# Antibody swaps against a Caldilineaceae antibiotic biosynthesis monooxygenase

Target, antibiotic biosynthesis monooxygenase from a Caldilineaceae bacterium: MTIMNRRVFHIQPGEMPKALELLNEVGPKINFPGPCRVYHTLTGEFDRIIIEYEFADLAAYEAFWEEWSTTHAAEFMPRWRTVSLPGGSNELFVKDIEL

Starting Fv (its residues are tagged HC or LC and numbered sequentially along each chain): VH: QVQLQQSDAELVKPGASVKISCKASGYTSDELSFHWAKQKPEQGLEWIGYILPYFGLIKYNEKFKGKATLTADKSSSTAYMQLNSLTSEDSAVYFCKRSAVGHWGQGTTLTVSS VL: DIQMTQSPASLSVSVGETVTITCRASENIGNALAWYQQKQGKSPQLLVYAASKLADGVPSRFSGSGSGTQYSLKINSLQSEDFGSYYCQHLGLETHTFGGGTRLEIK

The two are predicted to dock like this:
């Protein structure tokens, strides 16, 4: 059963180009087990990046985030904190239908 | 170094309840699950349930609904399993695991005898 | 409920032999499968996850394979420390069923 993890990040005003550039730089180095989609706000609440990760199951989800924690987080997170703000959200969804 | 410490062995009477703890240390993320399994002497492993404390998700093996209750304290990185209405069939070693792909704890032996 | 049928139930082999243990799921489990080793009186130790991914620190003589409903754990060139019990486990969203286990004894 496919799980979708949606993470929403708040970006410092004016830092959206740098945030997206960082994701473009780091993303190709990541072993994503399924689709990963990155969006930023067009309307509504300002200065947000939305990342959607798809996983085949809970084990794939947890294996990915453990690998992230041990392999990528130490390098990425200090750089991310230069463009991001506290807050945001982290949610899990079941992907039921693909039309 | 990631580690799991389960609570000590328990000797209890039939009809009682027990609460087994599982404390995780060395993890940098509180978004991962805790899992519980049962093993009677000389027998195989049986899945009880899992909890994702950050998301408030709990799933049980149907066999253990009403027998086991899973809870967690996110601030202490500790999961708990309460077993109710104990009988001799509940005598076993109970294992916890942090994450679906993590390592199991040392086990907690439960002995139910009159 | 998903059933996991593990075979053989027990096996007697010599050091240096190659061993294959199989696990059959009652339905497609999409590689959501782990393998464990359990020594007498100890907790299970993860060998393989996601059907084929070797856990950190596990010797390369262990390998997992399979897809759909059929999965295998292979141990090349068996060592004396490899004796014990082996279990597969399905790790789905709703169910986490274990296989019945395989007791591996050194001849």
């Amino acid at each position: 059963m496919t799980i979708m993890n949606r993470r929403v990040f708040h970006i410092q005003p004016g830092e959206m180009p740098k945030a997206l550039e960082l994701l473009n730089e780091v993303g190709p180095k990541i072993n994503f087990p399924g689709p990963c989609r990155v969006y930023h706000t067009l309307t509504g609440e300002f200065d947000r990046i939305i990342i959607e990760y798809e996983f085949a199951d809970l084990a794939a989800y947890e294996a990915f985030w453990e690998e992230w924690s041990t392999t990528h987080a130490a390098e990425f997170m200090p750089r991310w904190r230069t463009v991001s703000l506290p807050g945001g959200s982290n949610e899990l969804f079941v992907k039921d239908i693909e039309l | 170094q990631v580690q799991l410490q389960q609570s000590d062995a328990e000797l209890v009477k039939p009809g009682a309840s027990v609460k087994i703890s599982c404390k995780a240390s060395g993890y940098t993320s509180d978004e991962l699950s805790f899992h519980w399994a049962k093993q009677k002497p000389e027998q195989g492993l049986e899945w009880i349930g899992y909890i994702l404390p950050y998301f408030g998700l709990i799933k049980y093996n149907e066999k253990f609904k009403g027998k086991a209750t899973l809870t967690a304290d996110k601030s202490s990185s500790t999961a708990y399993m309460q077993l109710n209405s104990l009988t001799s069939e509940d005598s076993a070693v109970y294992f916890c695991k942090r994450s679906a792909v993590g390592h199991w704890g040392q086990g907690t032996t439960l002995t139910v005898s009159s | 409920d998903i059933q996991m049928t593990q075979s053989p139930a027990s096996l007697s082999v010599s050091v240096g032999e190659t061993v294959t243990i199989t696990c059959r799921a009652s339905e497609n489990i999409g590689n959501a499968l782990a393998w464990y080793q359990q020594k007498q009186g100890k907790s299970p130790q993860l060998l393989v996850y996601a059907a084929s991914k070797l856990a950190d620190g596990v010797p390369s003589r262990f390998s997992g394979s399979g897809s759909g409903t059929q999965y295998s754990l292979k141990i090349n060139s068996l060592q004396s420390e490899d004796f014990g019990s082996y279990y597969c486990q399905h790790l789905g969203l709703e169910t986490h069923t274990f296989g019945g286990g395989t007791r591996l004894e050194i001849k």

All structures and binding effects here are computed, not measured.

## 1. HC Tyr27→His + HC Leu32→Asn + HC Phe55→Leu

In CDR-H1, HC Tyr27 grazes target Glu66, and HC Leu32 packs against Glu62 and Glu66. HC Phe55 in CDR-H2 covers target Tyr61, Asn90, Glu91 and Leu92.

This mutant's predicted affinity is lower than the starting design's. HC His27 brushes Ser69 and HC Asn32 hydrogen-bonds to Glu66, but HC Leu55 misses Glu91 and packing on Ala63 disappears. Lost nonpolar contact may outweigh the polar gains.

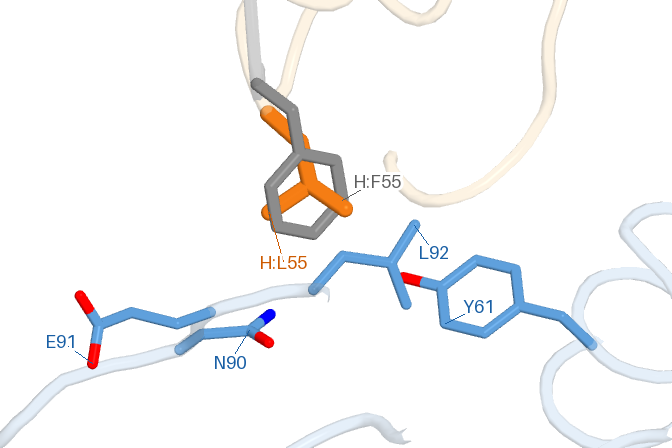
HC Phe55→Leu beside target Tyr61, Asn90, Glu91 and Leu92, with the old side chain gray, the new one orange and target residues blue. Throughout, dashed lines are the polar contacts of just the one model drawn; only those that persist from model to model count as bonds in the text.

## 2. HC Leu32→Val + HC Tyr54→Lys + HC Ser99→Glu

HC Leu32 spans target Glu62 and Glu66, HC Tyr54 (CDR-H2) rests on Asn90, and HC Ser99 (CDR-H3) hydrogen-bonds to Glu66.

Modelled engagement stays about the same. HC Val32 keeps Glu62, HC Lys54 skims Asn90, and HC Glu99 packs on Glu62 with its charge close to Glu66. New hydrogen bonds, including one from HC Thr28 to Glu66, may offset that repulsion.

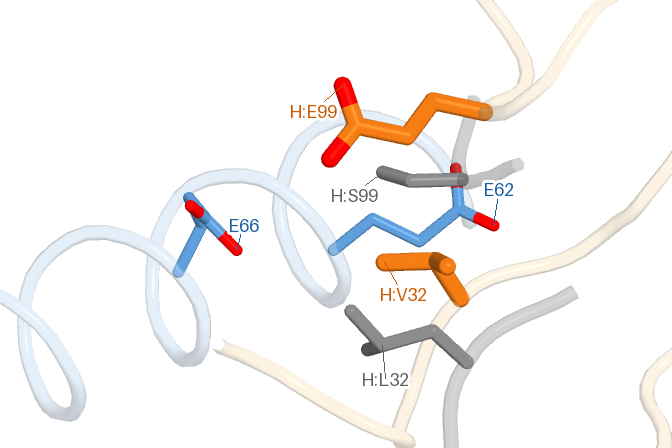
HC Ser99→Glu and HC Leu32→Val near target Glu62 and Glu66.

## 3. HC Ser99→Gly

This swap removes the hydroxyl that bonds to target Glu66.

The call is that predicted binding is flat. HC Gly99 only brushes Glu62 and nearby packing thins, while HC Glu31 gains a hydrogen bond to Tyr61. The serine's bond appears dispensable.

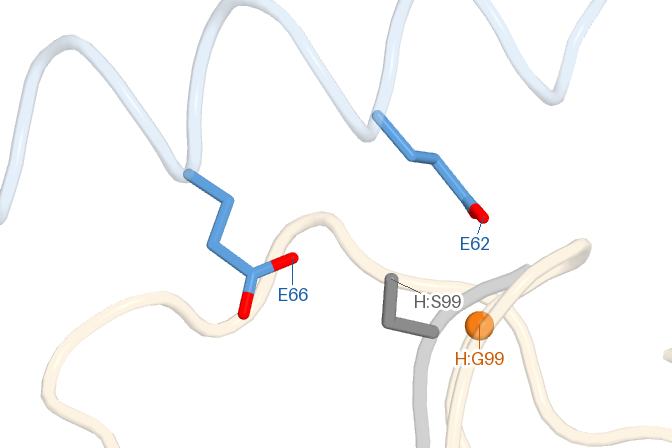
HC Ser99→Gly with target Glu62 and Glu66.

## 4. LC Ala32→Gly

LC Ala32 in CDR-L1 sits against target Asp57.

Computed affinity is similar to that of the best design so far. The glycine's backbone hydrogen-bonds to Asp57, apparently an even trade for the methyl contact.

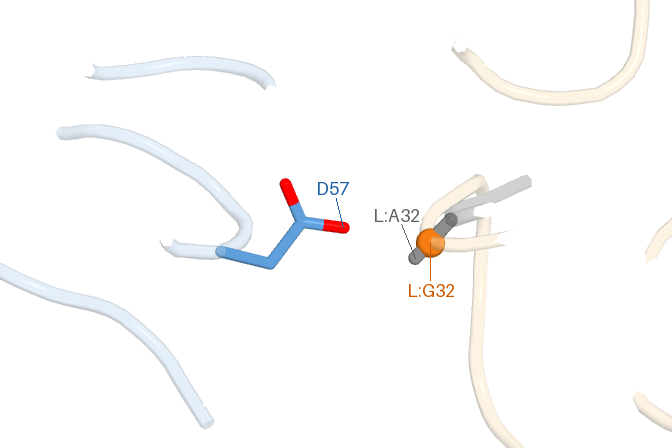
LC Ala32→Gly next to target Asp57.

## 5. LC Leu93→Lys

LC Leu93 in CDR-L3 lightly touches target Met1, Ile3 and Val94.

Predicted engagement is essentially unchanged. The lysine grazes only Met1. LC Gly92 gains a backbone hydrogen bond to Met1 while contacts with Ala63 and Glu66 are lost, and these shifts may cancel.

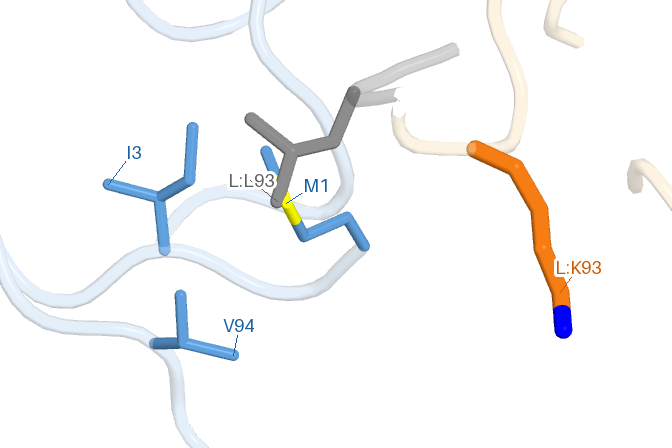
LC Leu93→Lys with target Met1, Ile3 and Val94.

## 6. HC Leu52→Phe + LC Ala32→Gly + LC His96→Tyr

HC Leu52 (CDR-H2) packs against target Leu58, and LC Ala32 against Asp57. LC His96 (CDR-L3) has no stable target contact.

Here the prediction is that binding is up, so all three swaps carry forward. HC Phe52 reaches Glu62 as well as Leu58, LC Tyr96 brushes Leu58, LC Gly32 skims Asp57, and HC Ser99 settles against Glu62. The glycine was neutral alone, so the larger rings probably help by filling space along the target helix.

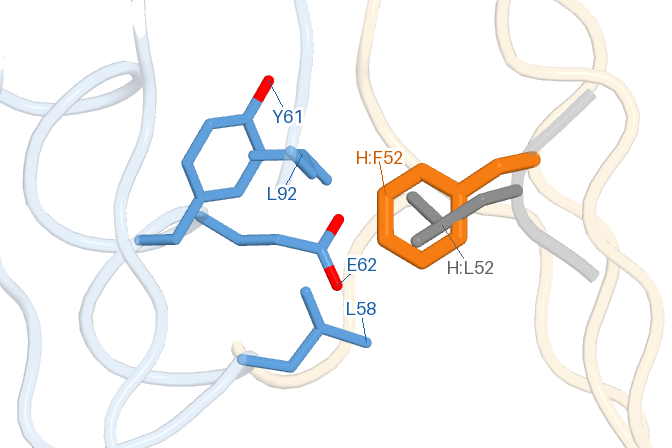
HC Leu52→Phe among target Leu58, Tyr61, Glu62 and Leu92.

## 7. HC Phe52→Asn + HC Tyr54→Phe + HC Ala100→Lys

HC Phe52 lies on target Leu58 and Glu62, and HC Tyr54 on Asn90. HC Ala100 (CDR-H3) nestles against Ala59, its backbone bonded to Glu62.

Predicted affinity is far lower than for the best design so far. No reliable complex emerges, so there are no contacts to read. Losing the ring at HC 52 or crowding a lysine into the alanine's place could be responsible.

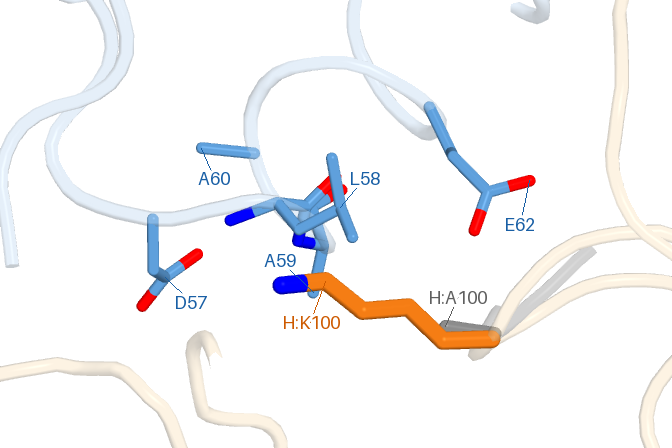
HC Ala100→Lys laid onto the earlier design's pose, with target Asp57, Leu58, Ala59, Ala60 and Glu62.

## 8. HC Tyr54→Gln + HC Phe55→Leu + LC Leu93→Gly

The HC rings cover target Tyr61 and the Asn90–Leu92 strand, while LC Leu93 now leans on Leu58.

Modelled engagement wanes sharply. HC Gln54 and LC Gly93 make no lasting contact, and HC Leu55 holds only Tyr61 and Leu92. Uncovering the strand is a likely cost, though the swaps cannot be separated.

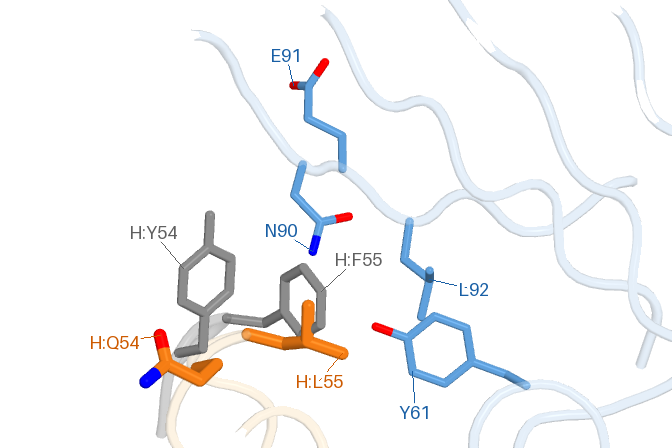
HC Phe55→Leu and HC Tyr54→Gln facing target Tyr61, Asn90, Glu91 and Leu92.

## 9. LC Tyr96→Ser

LC Tyr96 makes only glancing contact with target Leu58.

The computed verdict is that binding is down. Serine falls short of the target, and LC Leu91 loses its packing on Ala59. The tyrosine may matter mainly as a support for neighboring CDR-L3 residues.

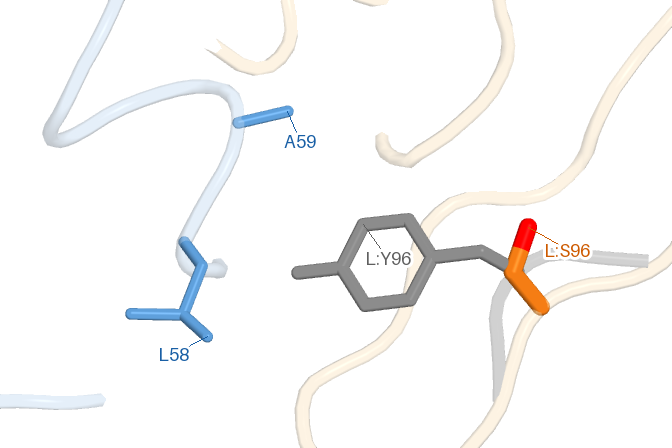
LC Tyr96→Ser near target Leu58 and Ala59.

## 10. HC Leu32→Lys

In the current model, HC Leu32 presses against target Glu62.

Predicted affinity is lower than for the best design so far. Despite its opposite charge, lysine only grazes Glu62 and Glu66. HC Ala100 loses its backbone bond to Glu62, and packing on Ala63 goes too. Fit against the glutamates' carbon atoms seems to matter more here than charge.

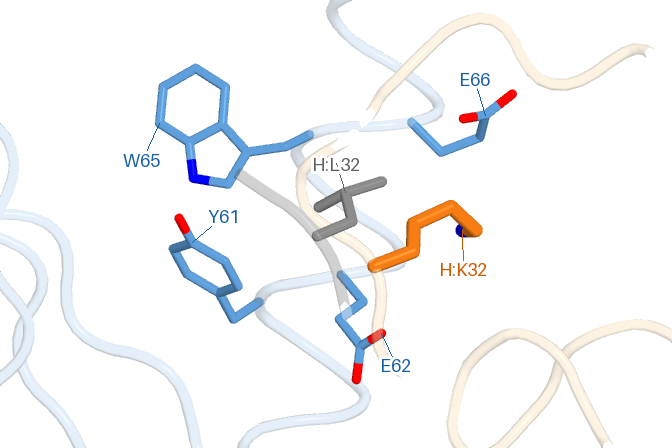
HC Leu32→Lys with target Tyr61, Glu62, Trp65 and Glu66.

## 11. HC Ser29→Asn

HC Ser29 in CDR-H1 has no consistent target contact.

Modelled engagement strengthens, and the swap is kept. HC Asn29 hydrogen-bonds to Ser69 on the target helix. Its longer amide side chain probably bridges a gap that serine cannot.

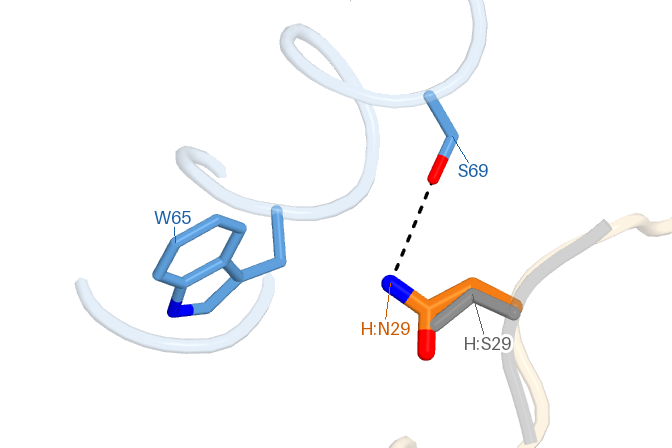
HC Ser29→Asn beside target Trp65 and Ser69.

## 12. HC Leu32→Ile

This swap replaces the leucine lying across target Glu62 and Glu66 with its isomer.

The call is a steep drop in predicted binding. Isoleucine just brushes Glu62, which suggests that shape matters more than hydrophobicity. Branching near the backbone is not a full explanation, since valine was tolerated alongside other swaps in mutant 2.

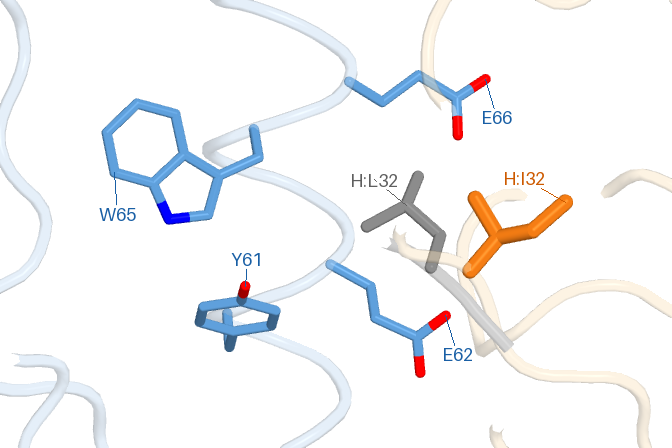
HC Leu32→Ile with target Tyr61, Glu62, Trp65 and Glu66.

## 13. HC Tyr50→Met + HC Gly102→Ser + LC Leu91→Ser

HC Tyr50 (CDR-H2) skims target Leu58, HC Gly102 (CDR-H3) skims Glu66, and LC Leu91 (CDR-L3) packs against Ala59.

Computed affinity is much lower than for the best design so far. HC Met50 still grazes Leu58, HC Ser102 has no stable contact, and LC Ser91 only brushes Asp57 and Ala59. Weaker cover of Ala59 and loss of the HC Asn29 bond to Ser69 may both contribute.

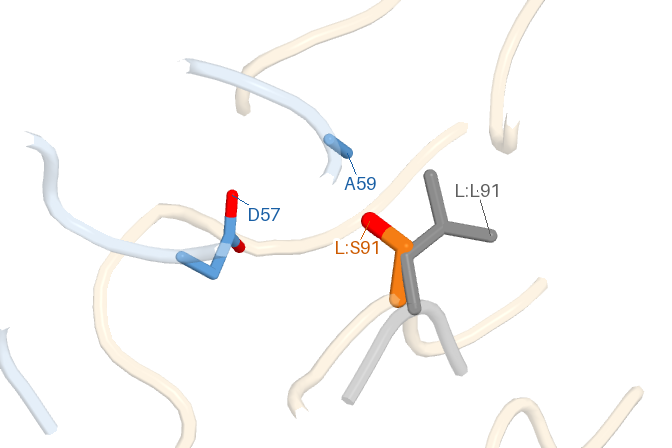
LC Leu91→Ser next to target Asp57 and Ala59.

## 14. HC Ser33→Lys + HC His35→Lys + HC Phe52→Lys

All three positions meet target Glu62. In CDR-H1, HC Ser33 bonds to it through backbone and side chain, and HC His35 grazes it. HC Phe52 packs on it and on Leu58.

Predicted engagement falls drastically, and the model finds no trustworthy binding arrangement. Clustered lysines probably crowd this site and repel each other, even with an acid nearby.

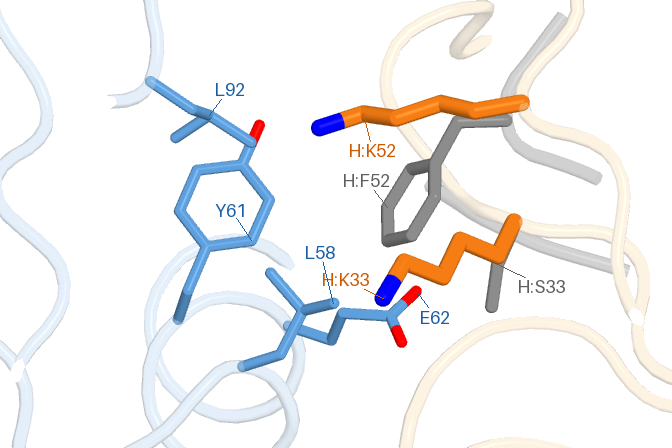
HC Phe52→Lys and HC Ser33→Lys laid onto the earlier design's pose, with target Leu58, Tyr61, Glu62 and Leu92.

## 15. HC Glu31→Val + HC Ser33→Ala + LC Gly92→Ser

HC Glu31 (CDR-H1) forms a salt bridge with target Arg7, a hydrogen bond to Asn90 and a backbone bond to Tyr61. HC Ser33 holds Glu62, and LC Gly92 (CDR-L3) brushes Leu58.

The prediction is that binding is flat. HC Val31 and HC Ala33 keep only their backbone bonds, and LC Ser92 grazes Met1 and Asp57. HC His35 gains a hydrogen bond to Glu62, perhaps standing in for the lost hydroxyl. The salt bridge looks expendable.

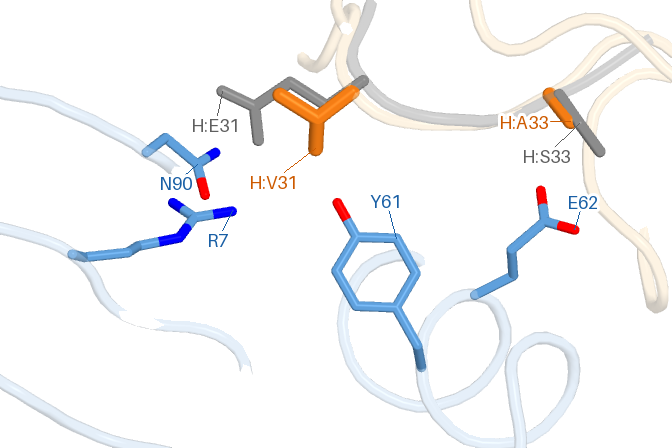
HC Glu31→Val and HC Ser33→Ala with target Arg7, Tyr61, Glu62 and Asn90.

## 16. HC Leu32→Met + HC Gly102→Tyr + LC Tyr96→His

HC Leu32 covers target Glu62 and Glu66, HC Gly102 brushes Glu66, and LC Tyr96 brushes Leu58.

Predicted affinity is far below that of the best design so far. HC Met32 and HC Tyr102 pack on Glu66, but the methionine leaves Glu62 and LC His96 loses Leu58. Extra packing elsewhere does not compensate. The single swaps at HC 32 and LC 96 make both positions suspects.

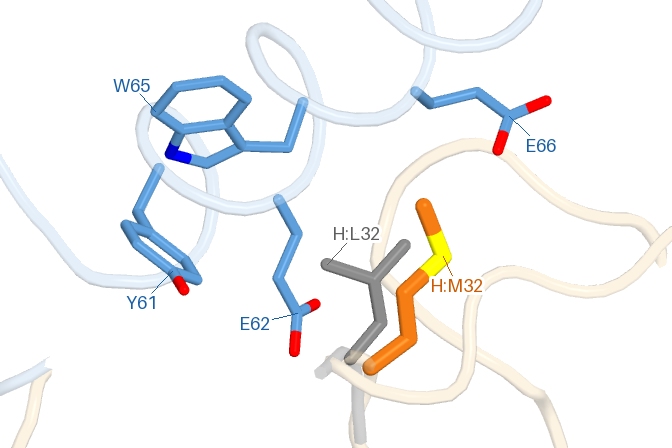
HC Leu32→Met with target Tyr61, Glu62, Trp65 and Glu66.

## 17. HC Glu31→Val + LC Gly92→Ser + LC Glu94→Leu

HC Glu31 bonds to target Arg7, Tyr61 and Asn90, and LC Gly92 skims Leu58. LC Glu94 (CDR-L3) has no lasting target contact.

Modelled engagement intensifies, and these swaps are kept. HC Val31 retains the backbone bond to Tyr61, LC Ser92 pairs backbone to backbone with Met1, LC Leu94 packs against Met1, and HC Tyr50 closes on Leu58. A nonpolar partner for the methionine is a plausible reason. However, this differs from mutant 15 both in adding LC Leu94 and in keeping HC Ser33, so the credit is uncertain.

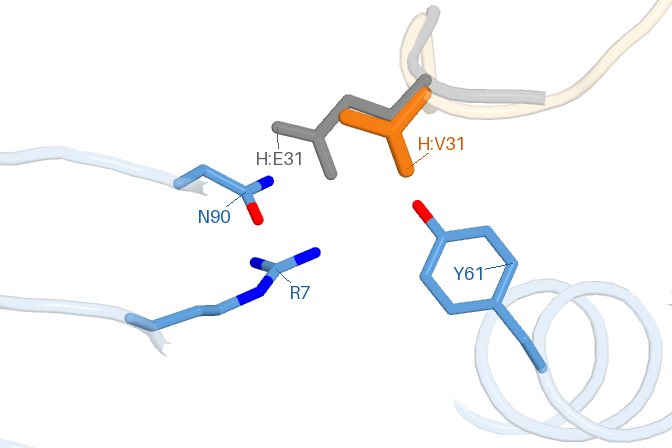
HC Glu31→Val with target Arg7, Tyr61 and Asn90.

## What the target wants from a binder

Mutant 17 is the best overall, with a confidently modelled interface and much stronger predicted binding than the start. It carries HC Ser29→Asn + HC Glu31→Val + HC Leu52→Phe + LC Ala32→Gly + LC Gly92→Ser + LC Glu94→Leu + LC His96→Tyr.

Final sequence: VH: QVQLQQSDAELVKPGASVKISCKASGYTNDVLSFHWAKQKPEQGLEWIGYIFPYFGLIKYNEKFKGKATLTADKSSSTAYMQLNSLTSEDSAVYFCKRSAVGHWGQGTTLTVSS VL: DIQMTQSPASLSVSVGETVTITCRASENIGNGLAWYQQKQGKSPQLLVYAASKLADGVPSRFSGSGSGTQYSLKINSLQSEDFGSYYCQHLSLLTYTFGGGTRLEIK

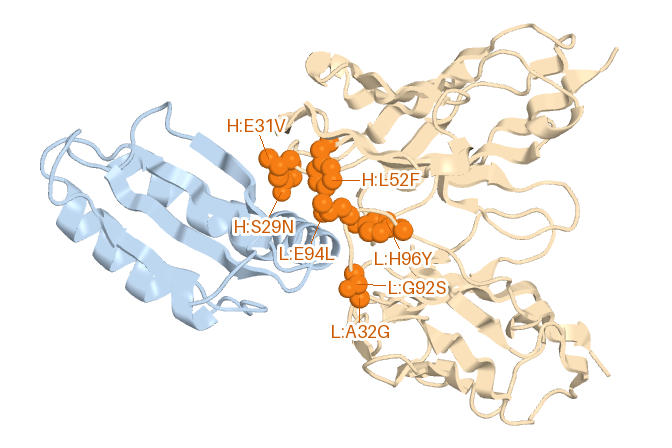
The final complex, with the target pale blue, the binder pale orange and side chains that differ from the start as orange spheres.

The predictions favor close packing along the target helix from Leu58 to Ser69. Glu62 is the hub, held by backbone bonds from HC Ser33 and HC Ala100 and flanked by leucine at HC 32 and an aromatic ring at HC 52. Target Leu58, Ala59 and Ala63 suit nonpolar cover, including leucine at LC 91, with tyrosine at LC 96 as likely support.

At the edges, the models favor asparagine at HC 29 for Ser69, phenylalanine at HC 55 over Tyr61 and the Asn90–Leu92 strand, and probably leucine at LC 94 for Met1. The salt bridge to Arg7 and the HC Ser99 bond to Glu66 appear optional.

The predictions argue against placing lysines around Glu62 simply to match its charge, stripping the CDR-H2 rings, shrinking LC Tyr96, or assuming that isoleucine can stand in for HC Leu32.